Researcher: What surface of the target does this nanobody cover?

Modeller: A helix and a neighbouring strand of the acetolactate synthase regulatory subunit from Sphingomonas. None of these binders has been made or tested, so structures and binding effects alike are predictions.

Researcher: The target sequence is: MTARLDVDFTPAEGAMLRILGLIERRGYRIRELILAERPAHTSSLSILIEAHDAGRQPDTVARQLGNLFDVSSVTLSPSQQSACP

The starting nanobody, numbered sequentially rather than by an antibody scheme, is: QVQLVESGGGLVQAGGSLRLSCTASGYSFSRLIMAWYRQAPGKERELVAAISKGGVTVYADSVKGRFTISRDNTKNTVSLQMDSLKPEDTAVYYCNALYFSPESDDSEDFWGQGTQVTVSS

This is the structural model for those sequences.
Amino acid sequence: MTARLDVDFTPAEGAMLRILGLIERRGYRIRELILAERPAHTSSLSILIEAHDAGRQPDTVARQLGNLFDVSSVTLSPSQQSACP
Amino acid sequence: QVQLVESGGGLVQAGGSLRLSCTASGYSFSRLIMAWYRQAPGKERELVAAISKGGVTVYADSVKGRFTISRDNTKNTVSLQMDSLKPEDTAVYYCNALYFSPESDDSEDFWGQGTQVTVSS
Repeated sequence: MTARLDVDFTPAEGAMLRILGLIERRGYRIRELILAERPAHTSSLSILIEAHDAGRQPDTVARQLGNLFDVSSVTLSPSQQSACP
Repeated sequence: QVQLVESGGGLVQAGGSLRLSCTASGYSFSRLIMAWYRQAPGKERELVAAISKGGVTVYADSVKGRFTISRDNTKNTVSLQMDSLKPEDTAVYYCNALYFSPESDDSEDFWGQGTQVTVSS
């Protein structure tokens, strides 16, 4: 199972590590990571994640990411079995 | 322990709008992460939108820009405004609450019974 999380956040010290750490603590493997820094002290992080276990749903971690202080929005692209053609 | 009651479903034309509402009881609403999920026939239930205790929103990419989630902690309600509806939005929509226990690091989901949304072409 793979899914994509697009996270907008304020790039304070440690913010990116808090985002990635939560994802890894929830048991996801990070397959792809794209950071885009934007003017006015905003950033976006596009993260392709993969779960080892069938019972791990990315919707829970997406909701938990919204509770992080630095995060202003999360977009979840639901998992597909296959990657891009 | 948490009871969730949805309302606002129905039949609507493509391009139309609908507003779902969910009232929570039996627990402190302000401590819950609220969400809407949907399940179309033959598909898995999927997250549509969520809103954190502090008001930060999470959206599925398929609905971003068309749907708006909001919460009213004084009325213990969460709402989903659905605009620019498409036939592929047809599904049973479920209200969800996530309780998170920081002491045990446990989380628990609570589900409503669902409300049908049908978008005709």

Each mutant is compared with the reference, the best design so far. In the binder's CDR3, Leu98 rests against target Arg63. How does Leu98 to Asp compare with the reference?

Modeller: It is predicted to outperform it, and becomes the reference. Asp98 forms a salt bridge with Arg63 and a hydrogen bond to target Gln64, although binder Asn96 loses its bond to Arg63. A polar side chain probably suits this charged patch better than leucine.

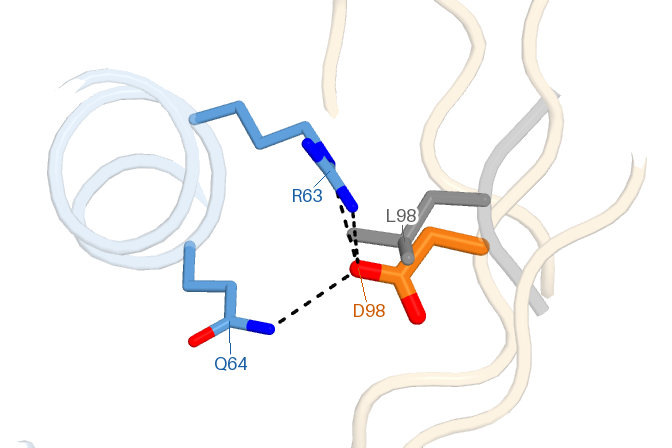
Leu98 to Asp beside target Arg63 and Gln64, with the old side chain gray, the new one orange and target residues blue. Only one of the repeated predictions is pictured each time, with dashes for its possible hydrogen bonds; a bond that most other predictions lack is treated as absent in the text.

Researcher: Ala35 in CDR1 grazes target Arg63, and Tyr59 in CDR2 pairs its backbone with target Val74 and Leu76. Can Ala35 to Pro with Tyr59 to Ile out-bind the reference?

Modeller: No, it is predicted to fall far short, with no reliable binding pose. Proline may disrupt the nanobody's own strand, but the swaps cannot be judged separately.

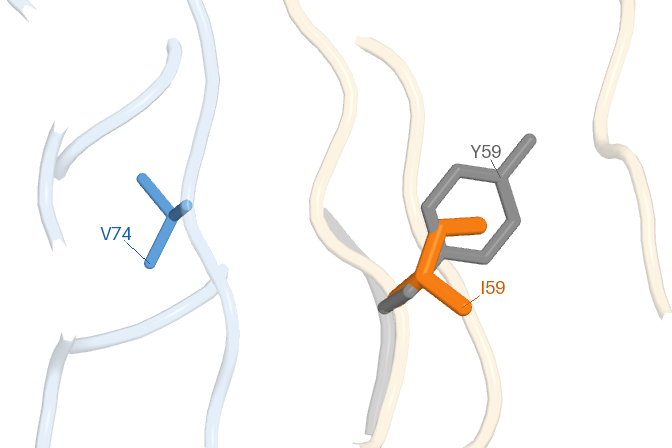
Tyr59 to Ile, overlaid on the earlier pose, near target Val74.

Researcher: Thr57 in CDR2 also pairs its backbone with target Val74. What does Thr57 to Lys do to binding?

Modeller: It strengthens predicted binding, so Lys57 stays. The backbone pairing persists and nothing new appears, leaving the gain unexplained by contacts.

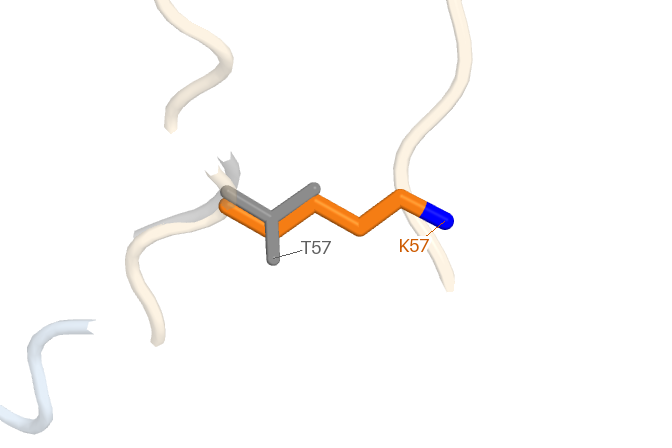
Thr57 to Lys, with no target residue close enough to draw.

Researcher: Phe100 in CDR3 lies against target Leu22 and Gln64, its backbone bonded to target Asn67. Does Phe100 to Gln give better affinity?

Modeller: No, far poorer predicted affinity. Gln100 only skims target Arg26, Gln64 and Asn67, and binder Pro102, Asp105 and Ser107 lose contacts too. The aromatic ring probably anchors the whole loop.

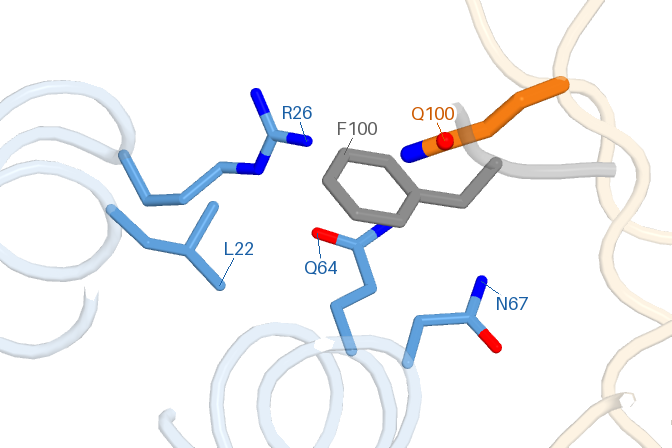
Phe100 to Gln near target Leu22, Arg26, Gln64 and Asn67.

Researcher: Ile33 in CDR1 touches target Arg63, Gln64 and Asn67, while Val56 in CDR2 touches target Gly66, Val71 and Ser72. How does Ile33 to Asp with Val56 to Thr compare?

Modeller: It outperforms the reference in the predictions, and both swaps carry forward. Asp33 hydrogen-bonds to Asn67 and, through its backbone, to Arg63. Thr56 keeps valine's packing and adds a bond to the Val71 backbone. Binder Asn96 also regains its bond to Arg63. Either swap may help by giving polar target groups a partner.

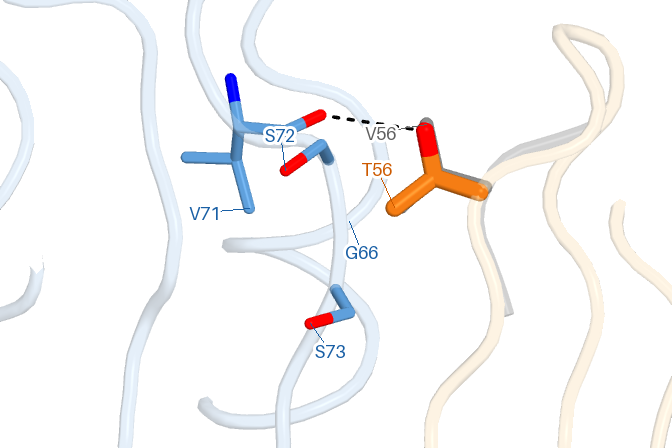
Val56 to Thr beside target Gly66, Val71, Ser72 and Ser73.

Researcher: Ala35 now rests on target Arg63, and Ser104 in CDR3 brushes target Arg26. Can Ala35 to Val with Ser104 to Gln out-bind the reference?

Modeller: No, it falls far short in the modelling. Val35 still touches Arg63, but binder Asp33 and Asn96 lose their hydrogen bonds to it, and Gln104 finds no lasting partner. Extra bulk at 35 may displace the arginine, though neither swap is isolated.

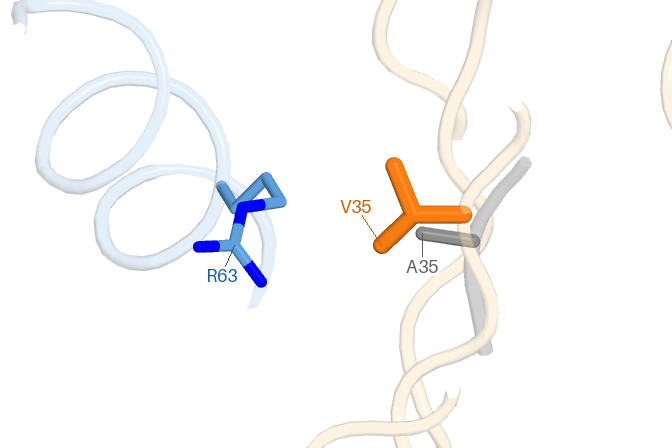
Ala35 to Val beside target Arg63.

Researcher: Asp33 bonds to target Arg63 and Asn67, Asp98 now only grazes Arg63, and Asp105 in CDR3 forms a salt bridge with target Arg26. What do Asp33 to Ser, Asp98 to Glu and Asp105 to Val do together?

Modeller: They weaken predicted binding. Ser33 hydrogen-bonds to Arg63 and Glu98 makes a salt bridge with it, but the Arg26 bridge goes, as do the bonds from binder positions 33 and 53 to Asn67. The additions at Arg63 apparently do not cover the losses.

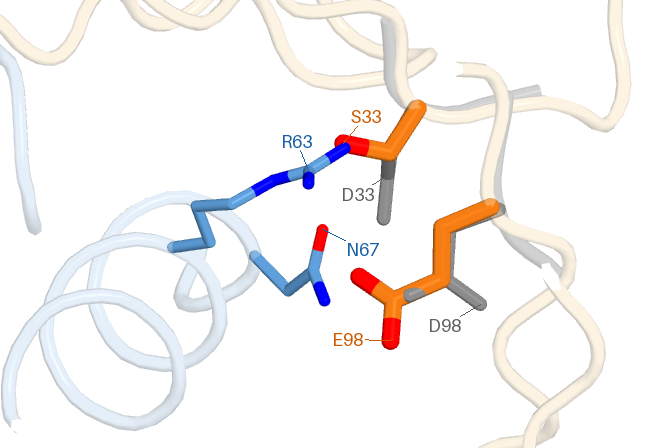
Asp33 to Ser and Asp98 to Glu near target Arg63 and Asn67.

Researcher: Met34 in CDR1 hardly reaches target Arg63. Does Met34 to Glu improve affinity?

Modeller: No, predicted affinity is about equal, so the reference stands. Glu34 is just as marginal a contact, probably because this position faces the nanobody's core.

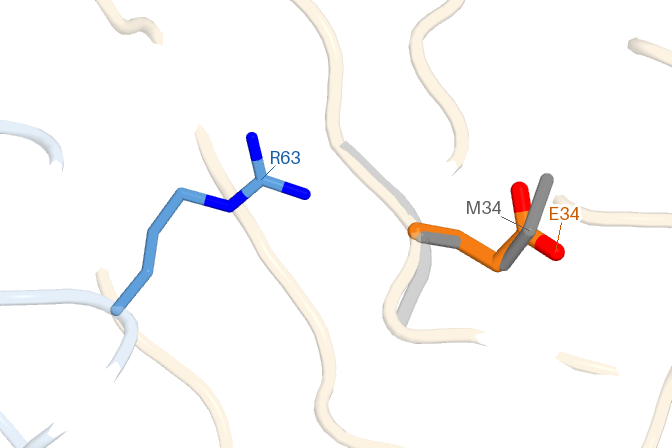
Met34 to Glu near target Arg63.

Researcher: How does Met34 to Leu compare when paired with Ser104 to Ile, at the serine that brushes target Arg26?

Modeller: Its predicted affinity matches the reference closely, and neither swap is kept. Leu34 skims Arg63 and Ile104 makes no stable contact, so neither side chain seems to contribute much.

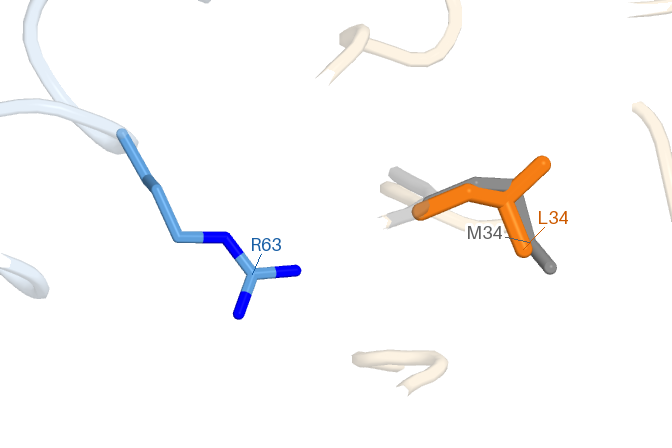
Met34 to Leu near target Arg63.

Researcher: In CDR2, Thr56 sits against target Gly66, Val71 and Ser72, Lys57 pairs with target Val74, and Val58 rests on target Ala62 and Val74. Can Thr56 to Arg, Lys57 to Ser and Val58 to Phe together out-bind the reference?

Modeller: No, the mutant is predicted to fall far short, and its placement is uncertain. Bulk at 56 or 58 could push the paired strands apart.

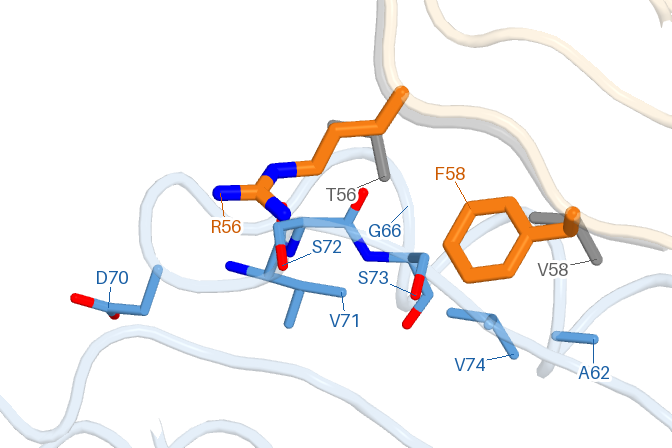
Thr56 to Arg and Val58 to Phe, overlaid on the earlier pose, near target Ala62, Gly66, Val71 and Val74.

Researcher: What does Asp105 to Lys do, at the salt bridge with target Arg26?

Modeller: Nothing notable; predicted binding holds steady, and Asp105 stays. Lys105 has no lasting target contact. The bridge appears dispensable, perhaps because it is exposed to water.

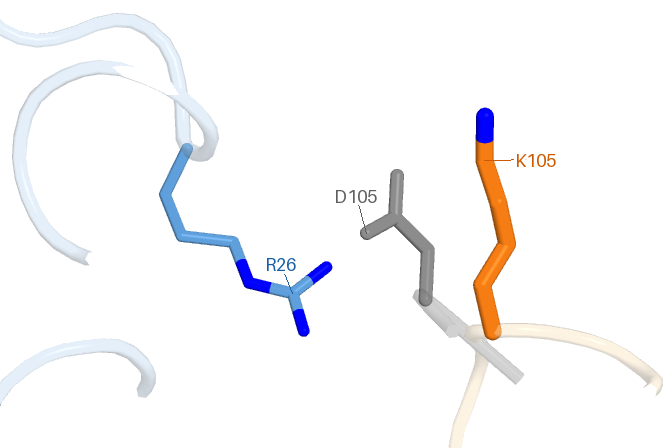
Asp105 to Lys near target Arg26.

Researcher: Does Val58 to Trp, against target Ala62 and Val74, give better affinity?

Modeller: No, far poorer predicted affinity, and no convincing pose emerges. The space between the target's helix and strand probably fits valine but not a large ring.

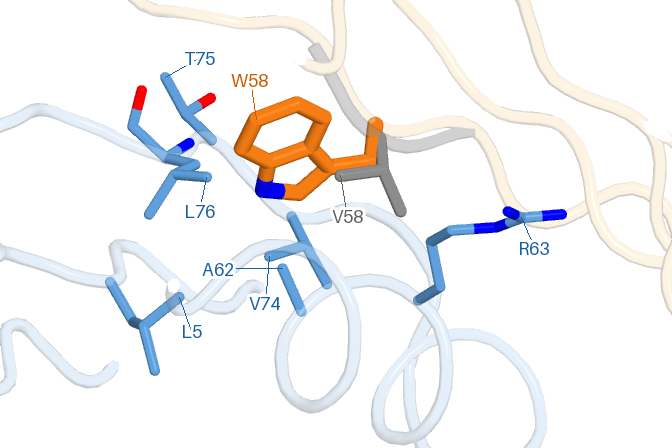
Val58 to Trp, overlaid on the earlier pose, near target Leu5, Ala62, Val74 and Leu76.

Researcher: Tyr59 pairs with target Val74 and Leu76, Asp98 grazes target Arg63, and Phe100 lies on target Gln64. How does Tyr59 to His with Asp98 to Gly and Phe100 to Tyr compare?

Modeller: It is predicted to outperform the reference, and all three carry forward. His59 preserves the backbone pairing, while Gly98 has no stable contact. Tyr100 lies across target Thr60, Arg63 and Gln64, hydrogen-bonding to Arg63 and, by its backbone, to target Asn67. A ring with an added hydroxyl plausibly suits this polar surface, but the credit cannot be divided. An acid at 98 is evidently not essential.

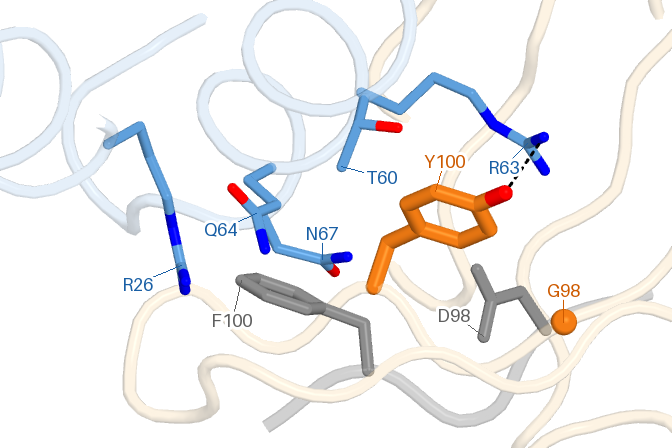
Phe100 to Tyr and Asp98 to Gly near target Thr60, Arg63, Gln64 and Asn67.

Researcher: Ser52 in CDR2 hydrogen-bonds to the backbone of target Gly66. Can Ser52 to Gly out-bind the reference?

Modeller: No, they tie in the predictions, and Ser52 stays. Gly52 only brushes target Asn67, and binder Lys53 loses its bond there. Binder Thr56 picks up the Gly66 backbone, which may compensate.

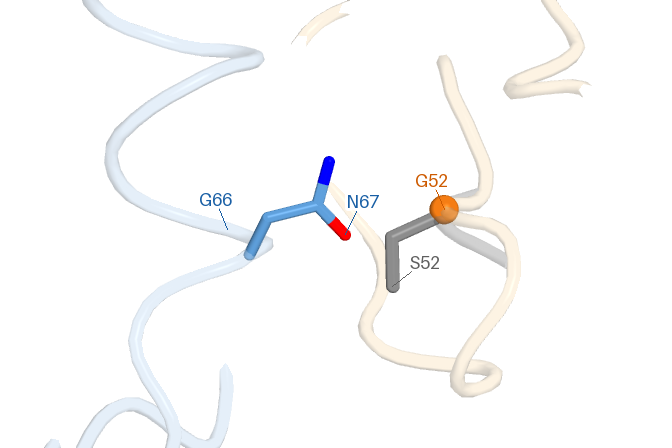
Ser52 to Gly near target Gly66 and Asn67.

Researcher: Asp33 bonds to target Arg63 and Asn67, His59 pairs with the target strand, and the backbone of Ser101 in CDR3 bonds to target Gln64. What do Asp33 to Thr, His59 to Lys and Ser101 to Asp do?

Modeller: They greatly weaken predicted binding. Lys59 keeps the pairing, but Thr33 retains only Asn67, Asp101 loses Gln64, and binder Lys53 and Lys64 let go of target Asn67 and Thr75. These scattered losses may add up, with no single cause identifiable.

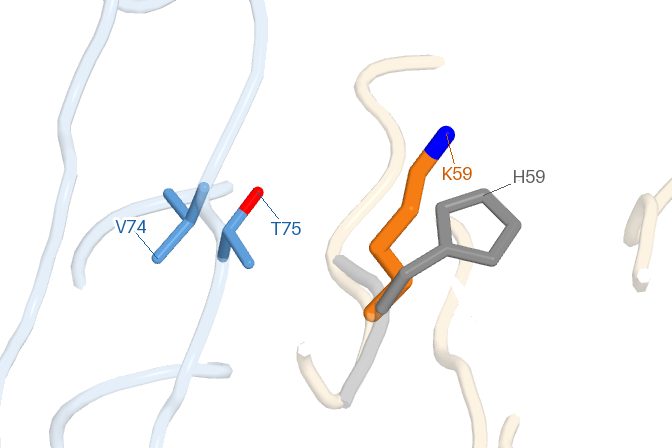
His59 to Lys near target Val74 and Thr75.

Researcher: Lys53 in CDR2 bonds to target Asn67, Asn96 in CDR3 bonds to target Arg63, and Tyr100 covers the target helix. Does Lys53 to Asn with Asn96 to Arg and Tyr100 to Ala improve affinity?

Modeller: No, predicted affinity is far poorer, with no dependable pose. Losing the ring and placing a positive charge beside Arg63 are both plausible causes.

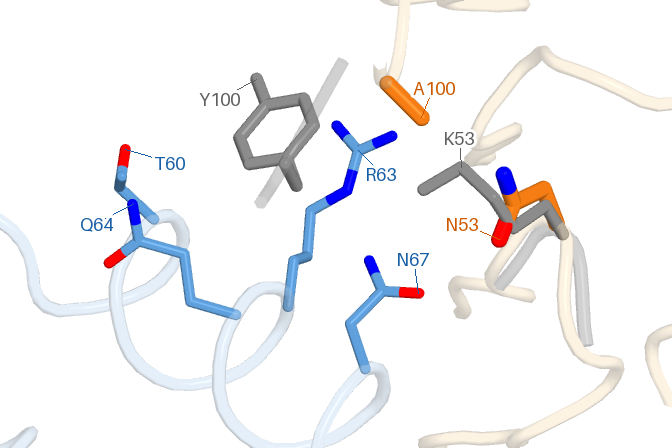
Tyr100 to Ala and Lys53 to Asn, overlaid on the earlier pose, near target Thr60, Arg63, Gln64 and Asn67.

Researcher: Val58 touches target Ala62 and Val74, Asn96 holds target Arg63, and Asp105 pairs with target Arg26. How does Val58 to Phe with Asn96 to Leu and Asp105 to Ser compare?

Modeller: It falls far short in the predictions and has no settled placement. Crowding at 58 would echo the tryptophan result, though leucine also cannot hydrogen-bond to Arg63.

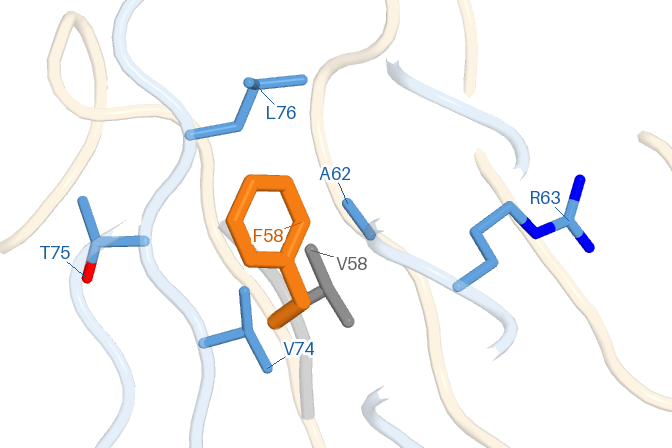
Val58 to Phe, overlaid on the earlier pose, near target Ala62, Val74 and Leu76.

Researcher: Ala50 in CDR2 lies against target Arg63. Can Ala50 to Glu out-bind the reference?

Modeller: No, it is predicted to fall far short, without a trustworthy pose. Despite the opposite charges, glutamate probably lacks room here, and target Asp59 nearby may repel it.

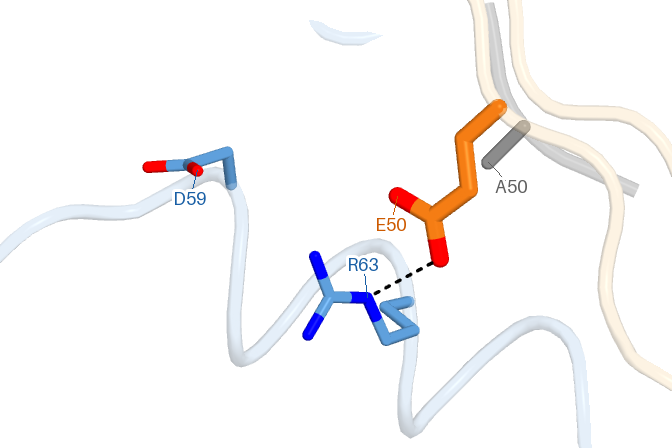
Ala50 to Glu near target Asp59 and Arg63.

Researcher: Ala35 skims target Arg63, Asn96 bonds to it, and the Ser104 backbone now bonds to target Arg26 and Gln64. What do Ala35 to Trp, Asn96 to Asp and Ser104 to Gly do?

Modeller: They greatly weaken predicted binding, leaving no reliable pose. Tryptophan may fill the space Arg63 needs, but the other swaps could contribute.

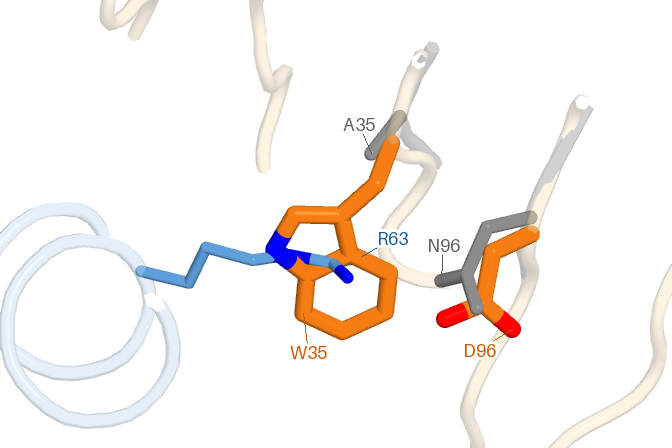
Ala35 to Trp and Asn96 to Asp, overlaid on the earlier pose, near target Arg63.

Researcher: Which design comes out best?

Modeller: The one carrying Asp33, Thr56, Lys57, His59, Gly98 and Tyr100. It is predicted to bind far better than the start, with a confidently modelled interface.

Its sequence is: QVQLVESGGGLVQAGGSLRLSCTASGYSFSRLDMAWYRQAPGKERELVAAISKGGTKVHADSVKGRFTISRDNTKNTVSLQMDSLKPEDTAVYYCNAGYYSPESDDSEDFWGQGTQVTVSS

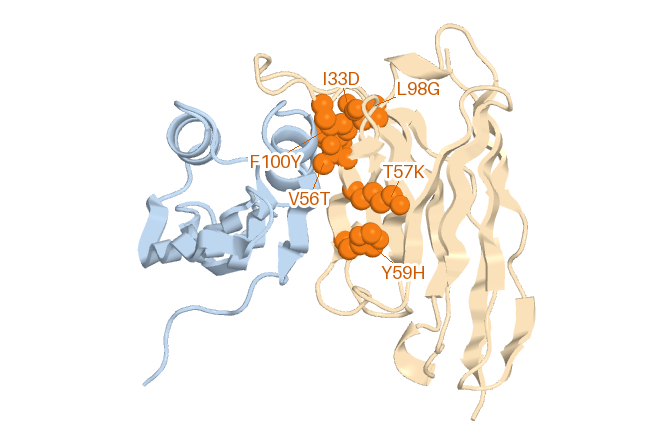
The final complex, with the target pale blue, the binder pale orange and side chains that differ from the start as orange spheres.

Researcher: What does this target want from a binder?

Modeller: The predictions favor giving target Arg63 both room and polar partners: small alanines at binder positions 35 and 50, and hydrogen bonds from binder Tyr37, Asn96, Tyr100 and the Asp33 backbone. Position 100 does best with an aromatic ring, and binder Asp33 and Lys53 supply polar partners for target Asn67.

Along the target strand, they favor backbone pairing from binder positions 57, 59 and 61 to target Val74 and Leu76, with compact side chains such as threonine at 56 and valine at 58.

Avoid large rings at 58, glutamate at 50 and removing the ring at 100. Be wary of replacing Ala35 or Asn96, although those swaps only appear in combinations. Binder positions 34, 52, 104 and 105 tolerate some change, and an available salt bridge does not by itself promise better predicted affinity.